User: The target is a DapH/DapD/GlmU-related protein from Actinomycetes.

Target sequence: MTGCFINFDAVFLDPAPITLGNHVQIGPRCQLLTPLHPMEDHEARKAGVESAGPITIGNNVWLGGGVIVCPNVTIGDNVVIGAGSVVTRDIPSHTFAAGYPARVKREI

Starting minibinder: SPALRLSLHNAEDIEDQLVANFAEQGFGLKEATPLPTDDPDVTRTRLIFRDDPDDPDAPPALRVDVTKIRRGNRWAPALDFRDAN

This is the structural model for those sequences.
């Protein structure tokens, strides 16, 4: 993970691993969230059942300030995520993605 | 690349969290050095890790510079990861 920078007020919620490649720039107040709770099984949720999905970020990635990354997301290499975006699905390499939910806007 | 399991919102112990996290992945702390600041609301620490926890003479592998700034009643961290060569 050489050349990575995690800016102020970032949140890493860690029951599953968060893996960064090289040259990853994490903007301020980014949240990388690995916990999962049951959505549809109300009794399991009430009982405190939880699981976790890992987050993997490749090489040469920039997360703009305030980006949220959901569990079970892989971001490829050479990716830019626009500030304030919510990444709910994998983002392919060599793209700019933005929005809530984040969508690929163009190749880069 | 090492996996990270960190709670960054509680920065008072972030150096201990980094040491524990990298120890689980086979990195040993080689050095922990306070870096000078001219602001009492800012602290900086350089952590040097080696990739052989059983050999104290193993060369440095990873550097993590921890900057903390005071935000009211808590400390907010920024982390800078470099090759330590």
């Amino acid at each position: 993970m050489t050349g990575c920078f995690i800016n102020f007020d970032a949140v890493f919620l860690d029951p599953a691993p968060i893996t960064l490649g090289n040259h990853v720039q994490i903007g301020p107040r980014c949240q990388l969230l690995t916990p999962l709770h049951p959505m549809e099984d109300h009794e399991a949720r009430k009982a405190g059942v939880e699981s976790a999905g890992p987050i993997t970020i490749g090489n040469n990635v920039w997360l703009g300030g305030g980006v949220i990354v959901c569990p079970n997301v892989t971001i490829g290499d050479n990716v830019v995520i626009g500030a304030g975006s919510v990444v709910t699905r994998d983002i392919p390499s060599h793209t700019f993605a933005a929005g809530y939910p984040a969508r690929v806007k163009r190749e880069i | 690349s090492p996996a990270l399991r960190l709670s960054l919102h509680n920065a008072e112990d972030i150096e201990d969290q980094l040491v524990a996290n990298f120890a689980e992945q086979g990195f040993g702390l080689k050095e922990a050095t306070p870096l000078p600041t001219d602001d009492p609301d800012v602290t900086r620490t350089r952590l040097i890790f080696r990739d052989d926890p059983d050999d104290p003479d193993a060369p440095p592998a990873l550097r993590v510079d921890v900057t903390k700034i005071r935000r009211g009643n808590r400390w907010a961290p920024a982390l800078d990861f470099r090759d330590a060569n």

Expert: The structures and binding effects are all computed, not measured, and would need confirming by experiment.

User: What does P2I do to the binder?

Expert: Pro2, in the binder's first strand, rests against target Met1. With isoleucine, predicted affinity is higher, and this mutant becomes the baseline. Ile2 keeps that contact and adds a backbone hydrogen bond with target Leu20, although binder Ser1 and Leu4 lose some contacts. Proline lacks a backbone NH, so replacing it probably helps the strands pair.

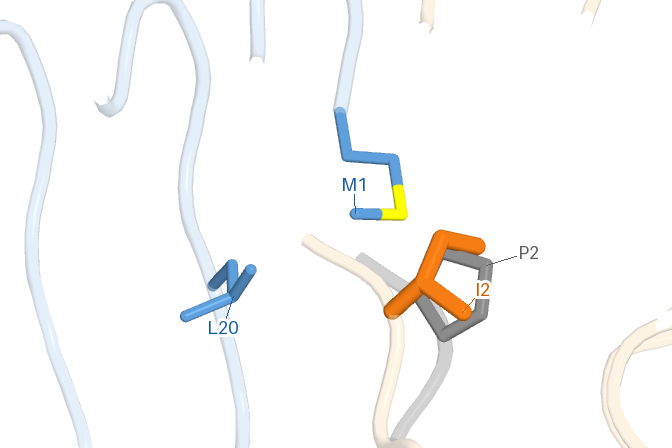
P2I beside target Met1 and Leu20, with the old side chain gray, the new one orange and target residues blue. The close-ups each come from a single predicted structure, whose polar contacts are dashed; a bond that most other predictions lack is treated as absent in the text.

User: What about A76S?

Expert: Ala76, in the binder's fifth strand, only grazes target Phe8 and Asp9. Predicted affinity is higher with serine, so A76S joins the baseline. Ser76 hydrogen-bonds to both the backbone and side chain of Asp9, suggesting that a small hydroxyl suits this polar spot. Binder Arg5 and Leu6 also pick up contacts with target Asp14.

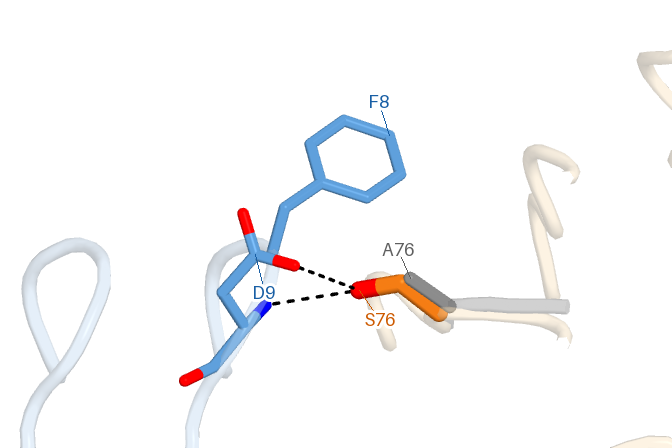
A76S with target Phe8 and Asp9.

User: And L62V?

Expert: Leu62, in the binder's fourth strand, hardly reaches target Met1. Predicted affinity is about the same, and the baseline stays. Valine is just as peripheral, which may explain the tolerance, though the first strand loses some contacts with target Met1 and Asp14.

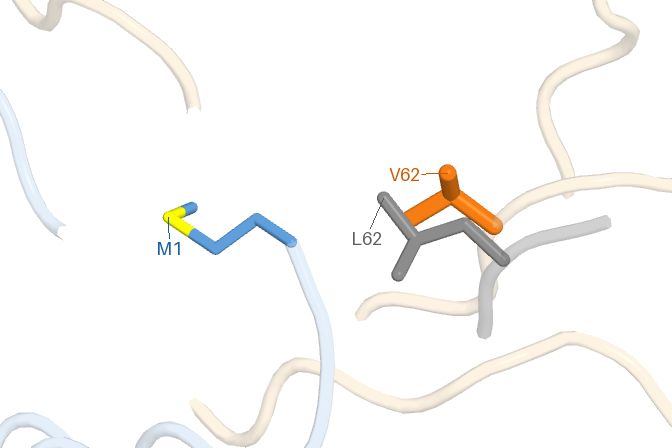
L62V with target Met1.

User: How does L8Y fare?

Expert: Leu8, in the binder's first strand, lies against target Ala10 and Phe12. The mutant has far lower predicted affinity. Tyrosine touches the same pair, but binder Arg5 loses target Asp14 and binder Ala78 loses target Phe5. The larger ring may push the binder out of position.

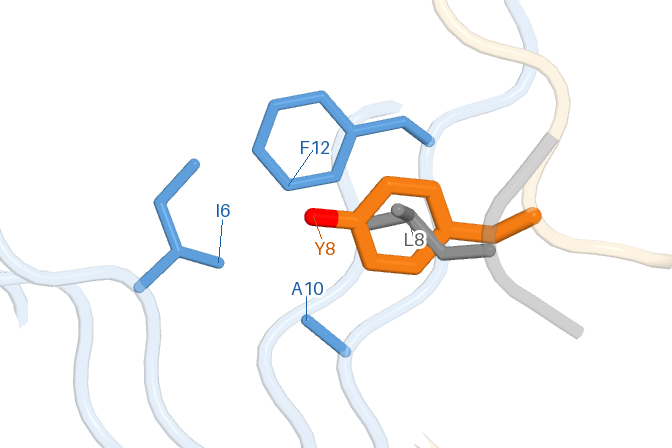
L8Y with target Ile6, Ala10 and Phe12.

User: What happens with S1I+R71N?

Expert: Ser1, at the binder's tip, brushes target Thr19, Leu20 and Gly21, while Arg71, in its fourth strand, forms a salt bridge with target Asp9. Predicted affinity is much lower. No reliable bound arrangement emerges, so the new contacts are unknown. Losing the positive charge is a plausible cause, but the two mutations are not separated.

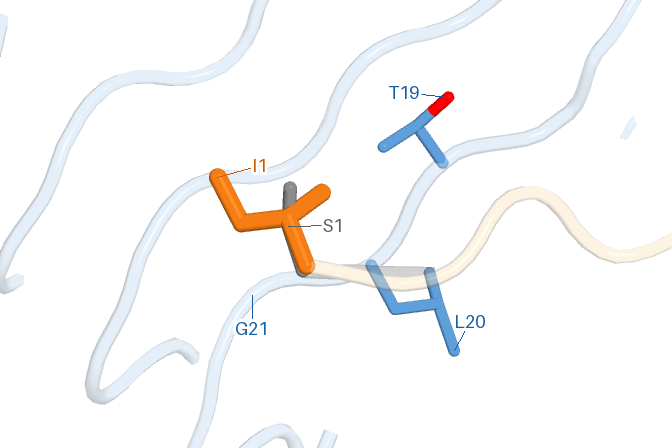
S1I with target Thr19, Leu20 and Gly21.

User: What about L79M?

Expert: Leu79, in the binder's fifth strand, meets target Ile6 through both a backbone hydrogen bond and its side chain. Predicted affinity is essentially unchanged, so leucine stays. Methionine preserves both interactions and seems to be an adequate hydrophobic substitute.

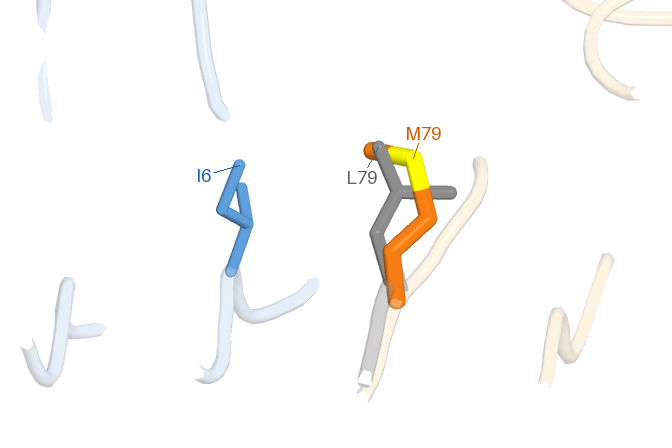
L79M with target Ile6.

User: And A78Y next door?

Expert: Binder Ala78 nestles against target Phe5, Asn7 and Phe8. With tyrosine, predicted affinity is far lower. The ring touches the same residues, but binder Asp80 loses its contact with Phe5. The space probably fits only a small side chain comfortably.

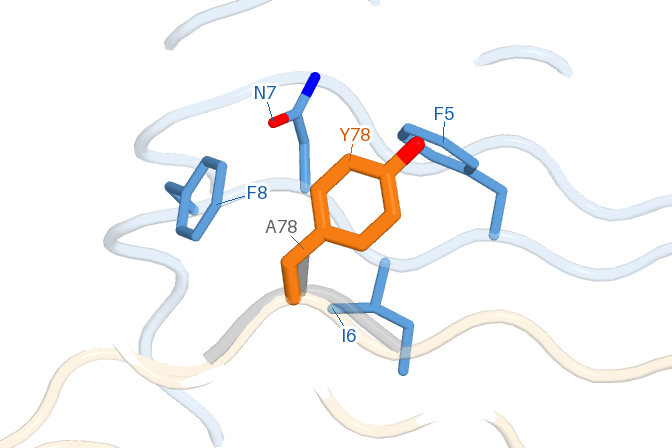
A78Y with target Phe5, Ile6, Asn7 and Phe8.

User: What does T67S do?

Expert: Thr67, in the binder's fourth strand, leans on target Phe8. Predicted affinity comes out lower. Serine still touches Phe8, so the contacts do not explain the result, though threonine's methyl group may cover the ring better or favor the strand shape.

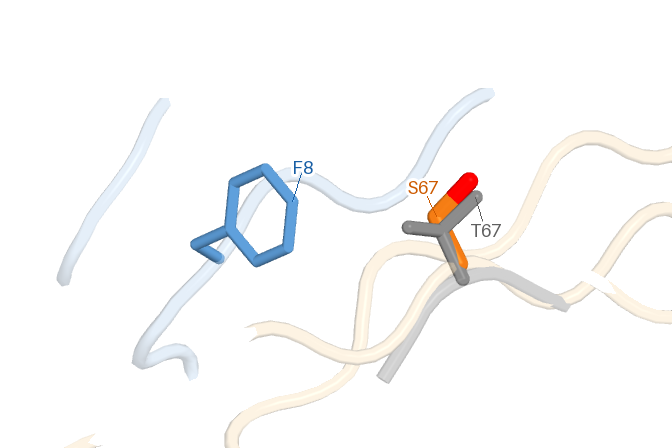
T67S with target Phe8.

User: How about L6S?

Expert: Leu6, in the binder's first strand, hydrogen-bonds through its backbone to target Asp14. The mutation leaves predicted affinity much lower. Ser6 makes no lasting target contact, and binder Leu4 and Arg5 lose target Met1 and Asp14, respectively. The leucine side chain may help hold this strand in place.

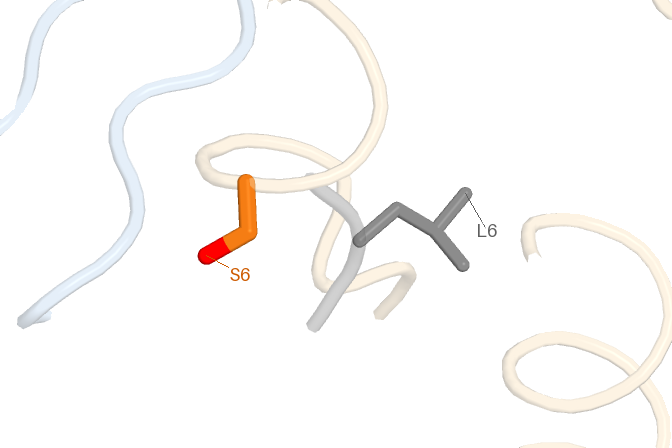
L6S, with the old binder overlaid on the new pose and no target residue near enough to draw.

User: What comes of I2M+A3P?

Expert: Binder Ile2 touches target Met1 and pairs with Leu20, while binder Ala3 skims target Pro17, Ile18 and Thr19. Together the mutations give lower predicted affinity. Both new residues make only glancing contact, and the Leu20 bond is gone. Proline could distort the strand, or methionine could fit less well; either may be responsible.

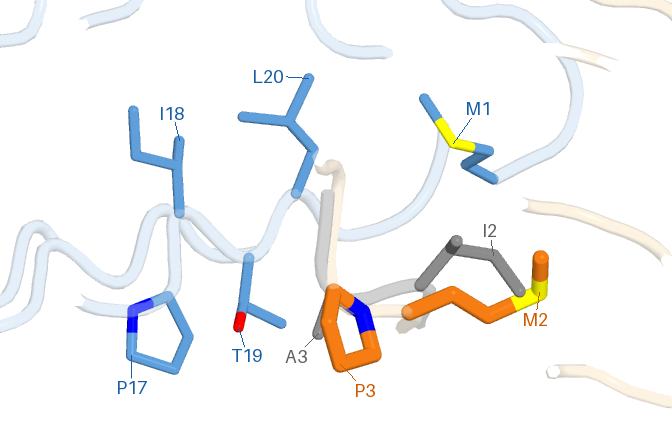
I2M+A3P with target Met1, Pro17, Ile18, Thr19 and Leu20.

User: And I2E?

Expert: This again replaces the isoleucine that meets target Met1 and Leu20. Predicted affinity is lower. Binder Glu2 hydrogen-bonds to the Met1 backbone but gives up the packing and the Leu20 bond. A branched, hydrophobic side chain that favors strands likely supports this pairing better.

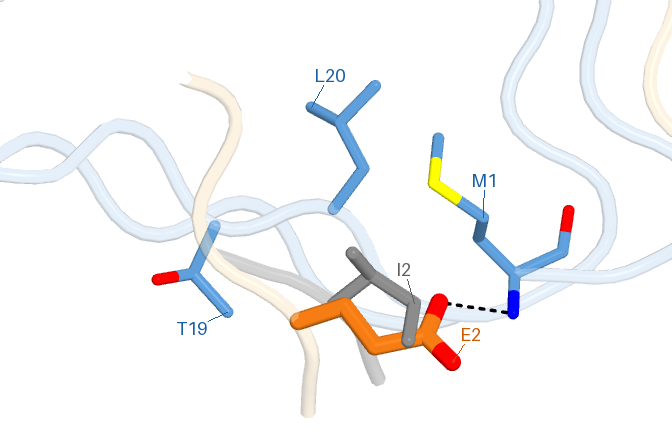
I2E with target Met1, Thr19 and Leu20.

User: What does L8F do?

Expert: Binder Leu8 sits against target Ala10 and Phe12. Phenylalanine gives lower predicted affinity, a smaller drop than with tyrosine. It keeps both contacts and also reaches target Ile6, yet binder Ala78 again loses target Phe5. Both aromatic rings appear to fit less well than leucine.

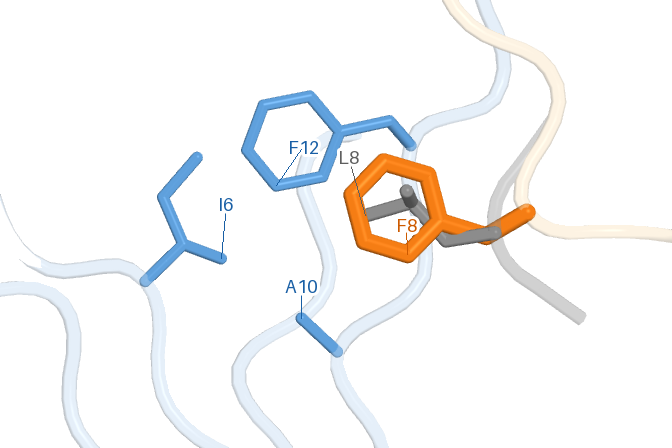
L8F with target Ile6, Ala10 and Phe12.

User: How does A3V+I69L fare?

Expert: Binder Ala3 lightly touches target Pro17, Ile18 and Thr19, and Ile69, in the binder's fourth strand, rests on target Phe8. Predicted affinity holds about level, and neither mutation is kept. Val3 and Leu69 make the same contacts, perhaps because both swaps are conservative. Elsewhere, some packing on target Met1 and binder Arg74's salt bridge to target Asp9 disappear without a clear net cost.

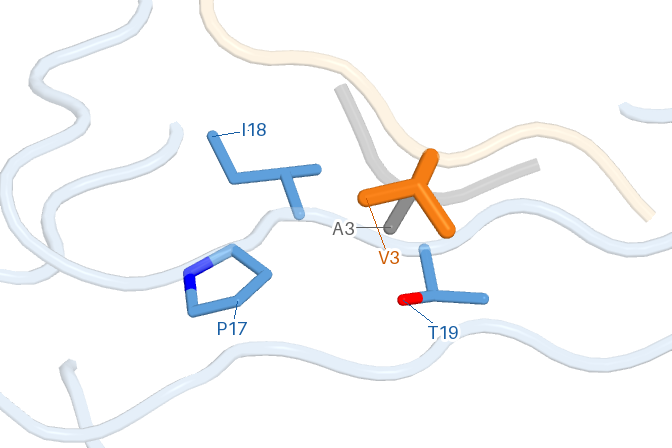
A3V with target Pro17, Ile18 and Thr19.

User: What about L79A?

Expert: Binder Leu79 holds target Ile6 by backbone and side chain. Predicted affinity is far lower with alanine. The backbone bond survives, but the packing is lost, as are contacts with target Ala10 and Phe5. Since methionine is tolerated, the position seems to need hydrophobic bulk.

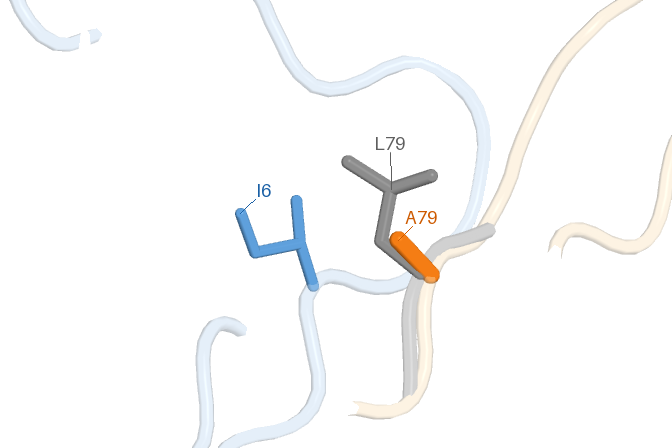
L79A with target Ile6.

User: And S76D?

Expert: Binder Ser76 hydrogen-bonds to target Asp9. Here predicted affinity is lower. Aspartate replaces those bonds with a negative charge beside Asp9, and binder Arg74 loses its salt bridge. Repulsion is the likely reason.

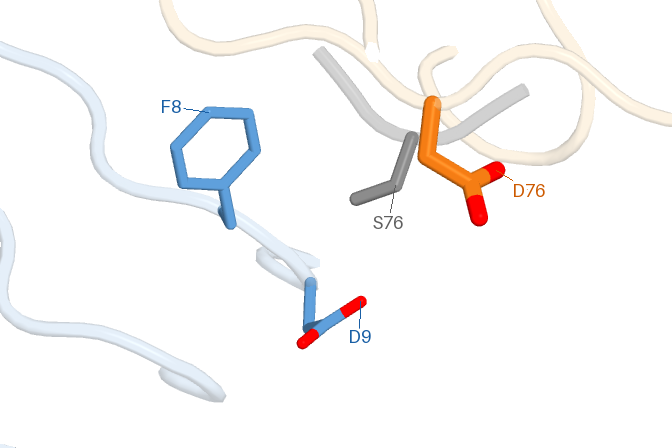
S76D with target Phe8 and Asp9.

User: What happens with R71E?

Expert: Binder Arg71 pairs its positive charge with target Asp9. Reversing that charge makes predicted affinity much lower. Glu71 sits close to Asp9, presumably turning attraction into repulsion, and binder Ala78 slips off target Phe5.

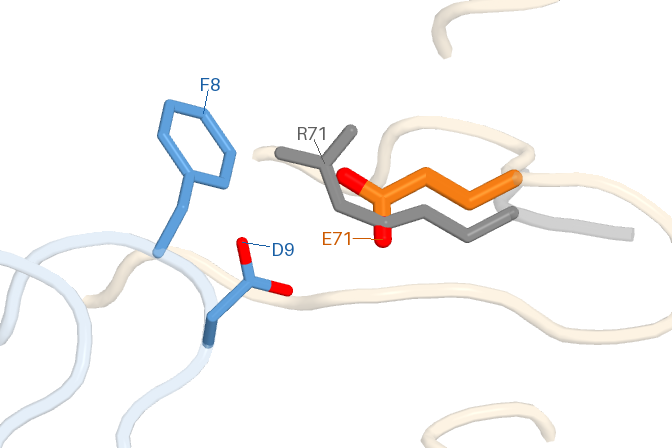
R71E with target Phe8 and Asp9.

User: How about F81N?

Expert: Phe81, in the binder's fifth strand, lies against target Met1, Cys4 and Ile6, and its backbone pairs with target Gly3 and Cys4. Predicted affinity is far lower. The mutant cannot be placed on the target with confidence, which suggests that small, polar asparagine cannot replace this hydrophobic anchor.

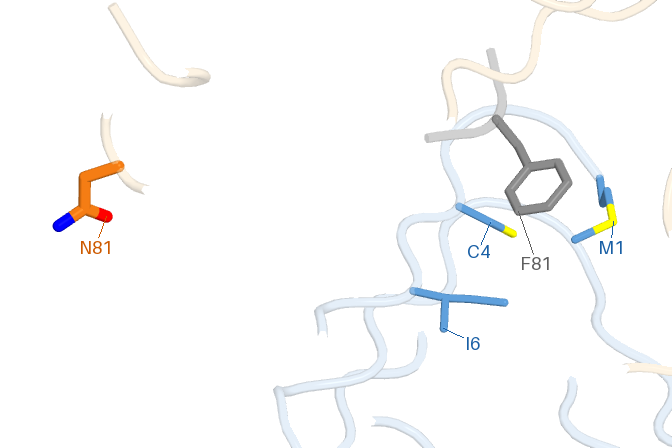
F81N overlaid on the earlier design's pose, with target Met1, Cys4 and Ile6.

User: What does A3E+P77A do?

Expert: Binder Ala3 grazes target Pro17 through Thr19, and Pro77, in the binder's fifth strand, grazes target Ile6 through Asp9. Predicted affinity is higher, and both mutations enter the baseline. Glu3 now rests on Pro17, while Ala77 still makes little contact; binder Leu4 loses target Met1, and binder Leu6 loses a hydrogen bond to target Asp14. The new packing may help, or removing proline may regularize the strand, but neither mutation can be credited alone.

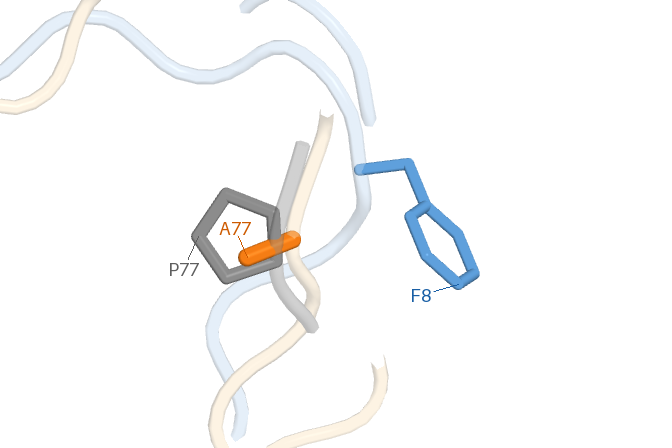
P77A with target Phe8.

User: Which design comes out best overall?

Expert: The one carrying P2I+A3E+A76S+P77A: SIELRLSLHNAEDIEDQLVANFAEQGFGLKEATPLPTDDPDVTRTRLIFRDDPDDPDAPPALRVDVTKIRRGNRWSAALDFRDAN

Its predicted affinity is far higher than the starting design's, and its interface is modelled with confidence.

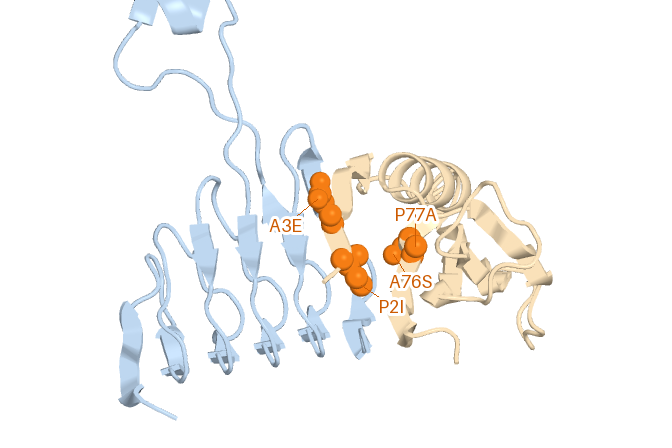
The final complex, with the target pale blue, the binder pale orange and side chains that differ from the start as orange spheres.

User: What does this target want from a binder?

Expert: The predictions favor two binder strands that pair with the target's backbone. In the final design, binder Ile2, Leu4, Leu6 and Leu8 bond to target Leu20, Ile18, Asp14 and Phe12, respectively. Binder Leu79 pairs with target Ile6, and binder Phe81 with target Gly3 and Cys4.

Along these binder strands, they favor hydrophobic side chains of fitting size: isoleucine at 2, leucine at 6 and 8, alanine at 78, leucine or methionine at 79 and phenylalanine at 81. Binder Thr67 and Ile69 cover target Phe8, while target Asp9 is best met by positive charge and a hydrogen-bond donor, here binder Arg71, Arg74 and Ser76.

They disfavor negative charge near target Asp9, aromatic rings at binder positions 8 and 78, trimming 67 or 79, and polar replacements at 2, 6 and 81.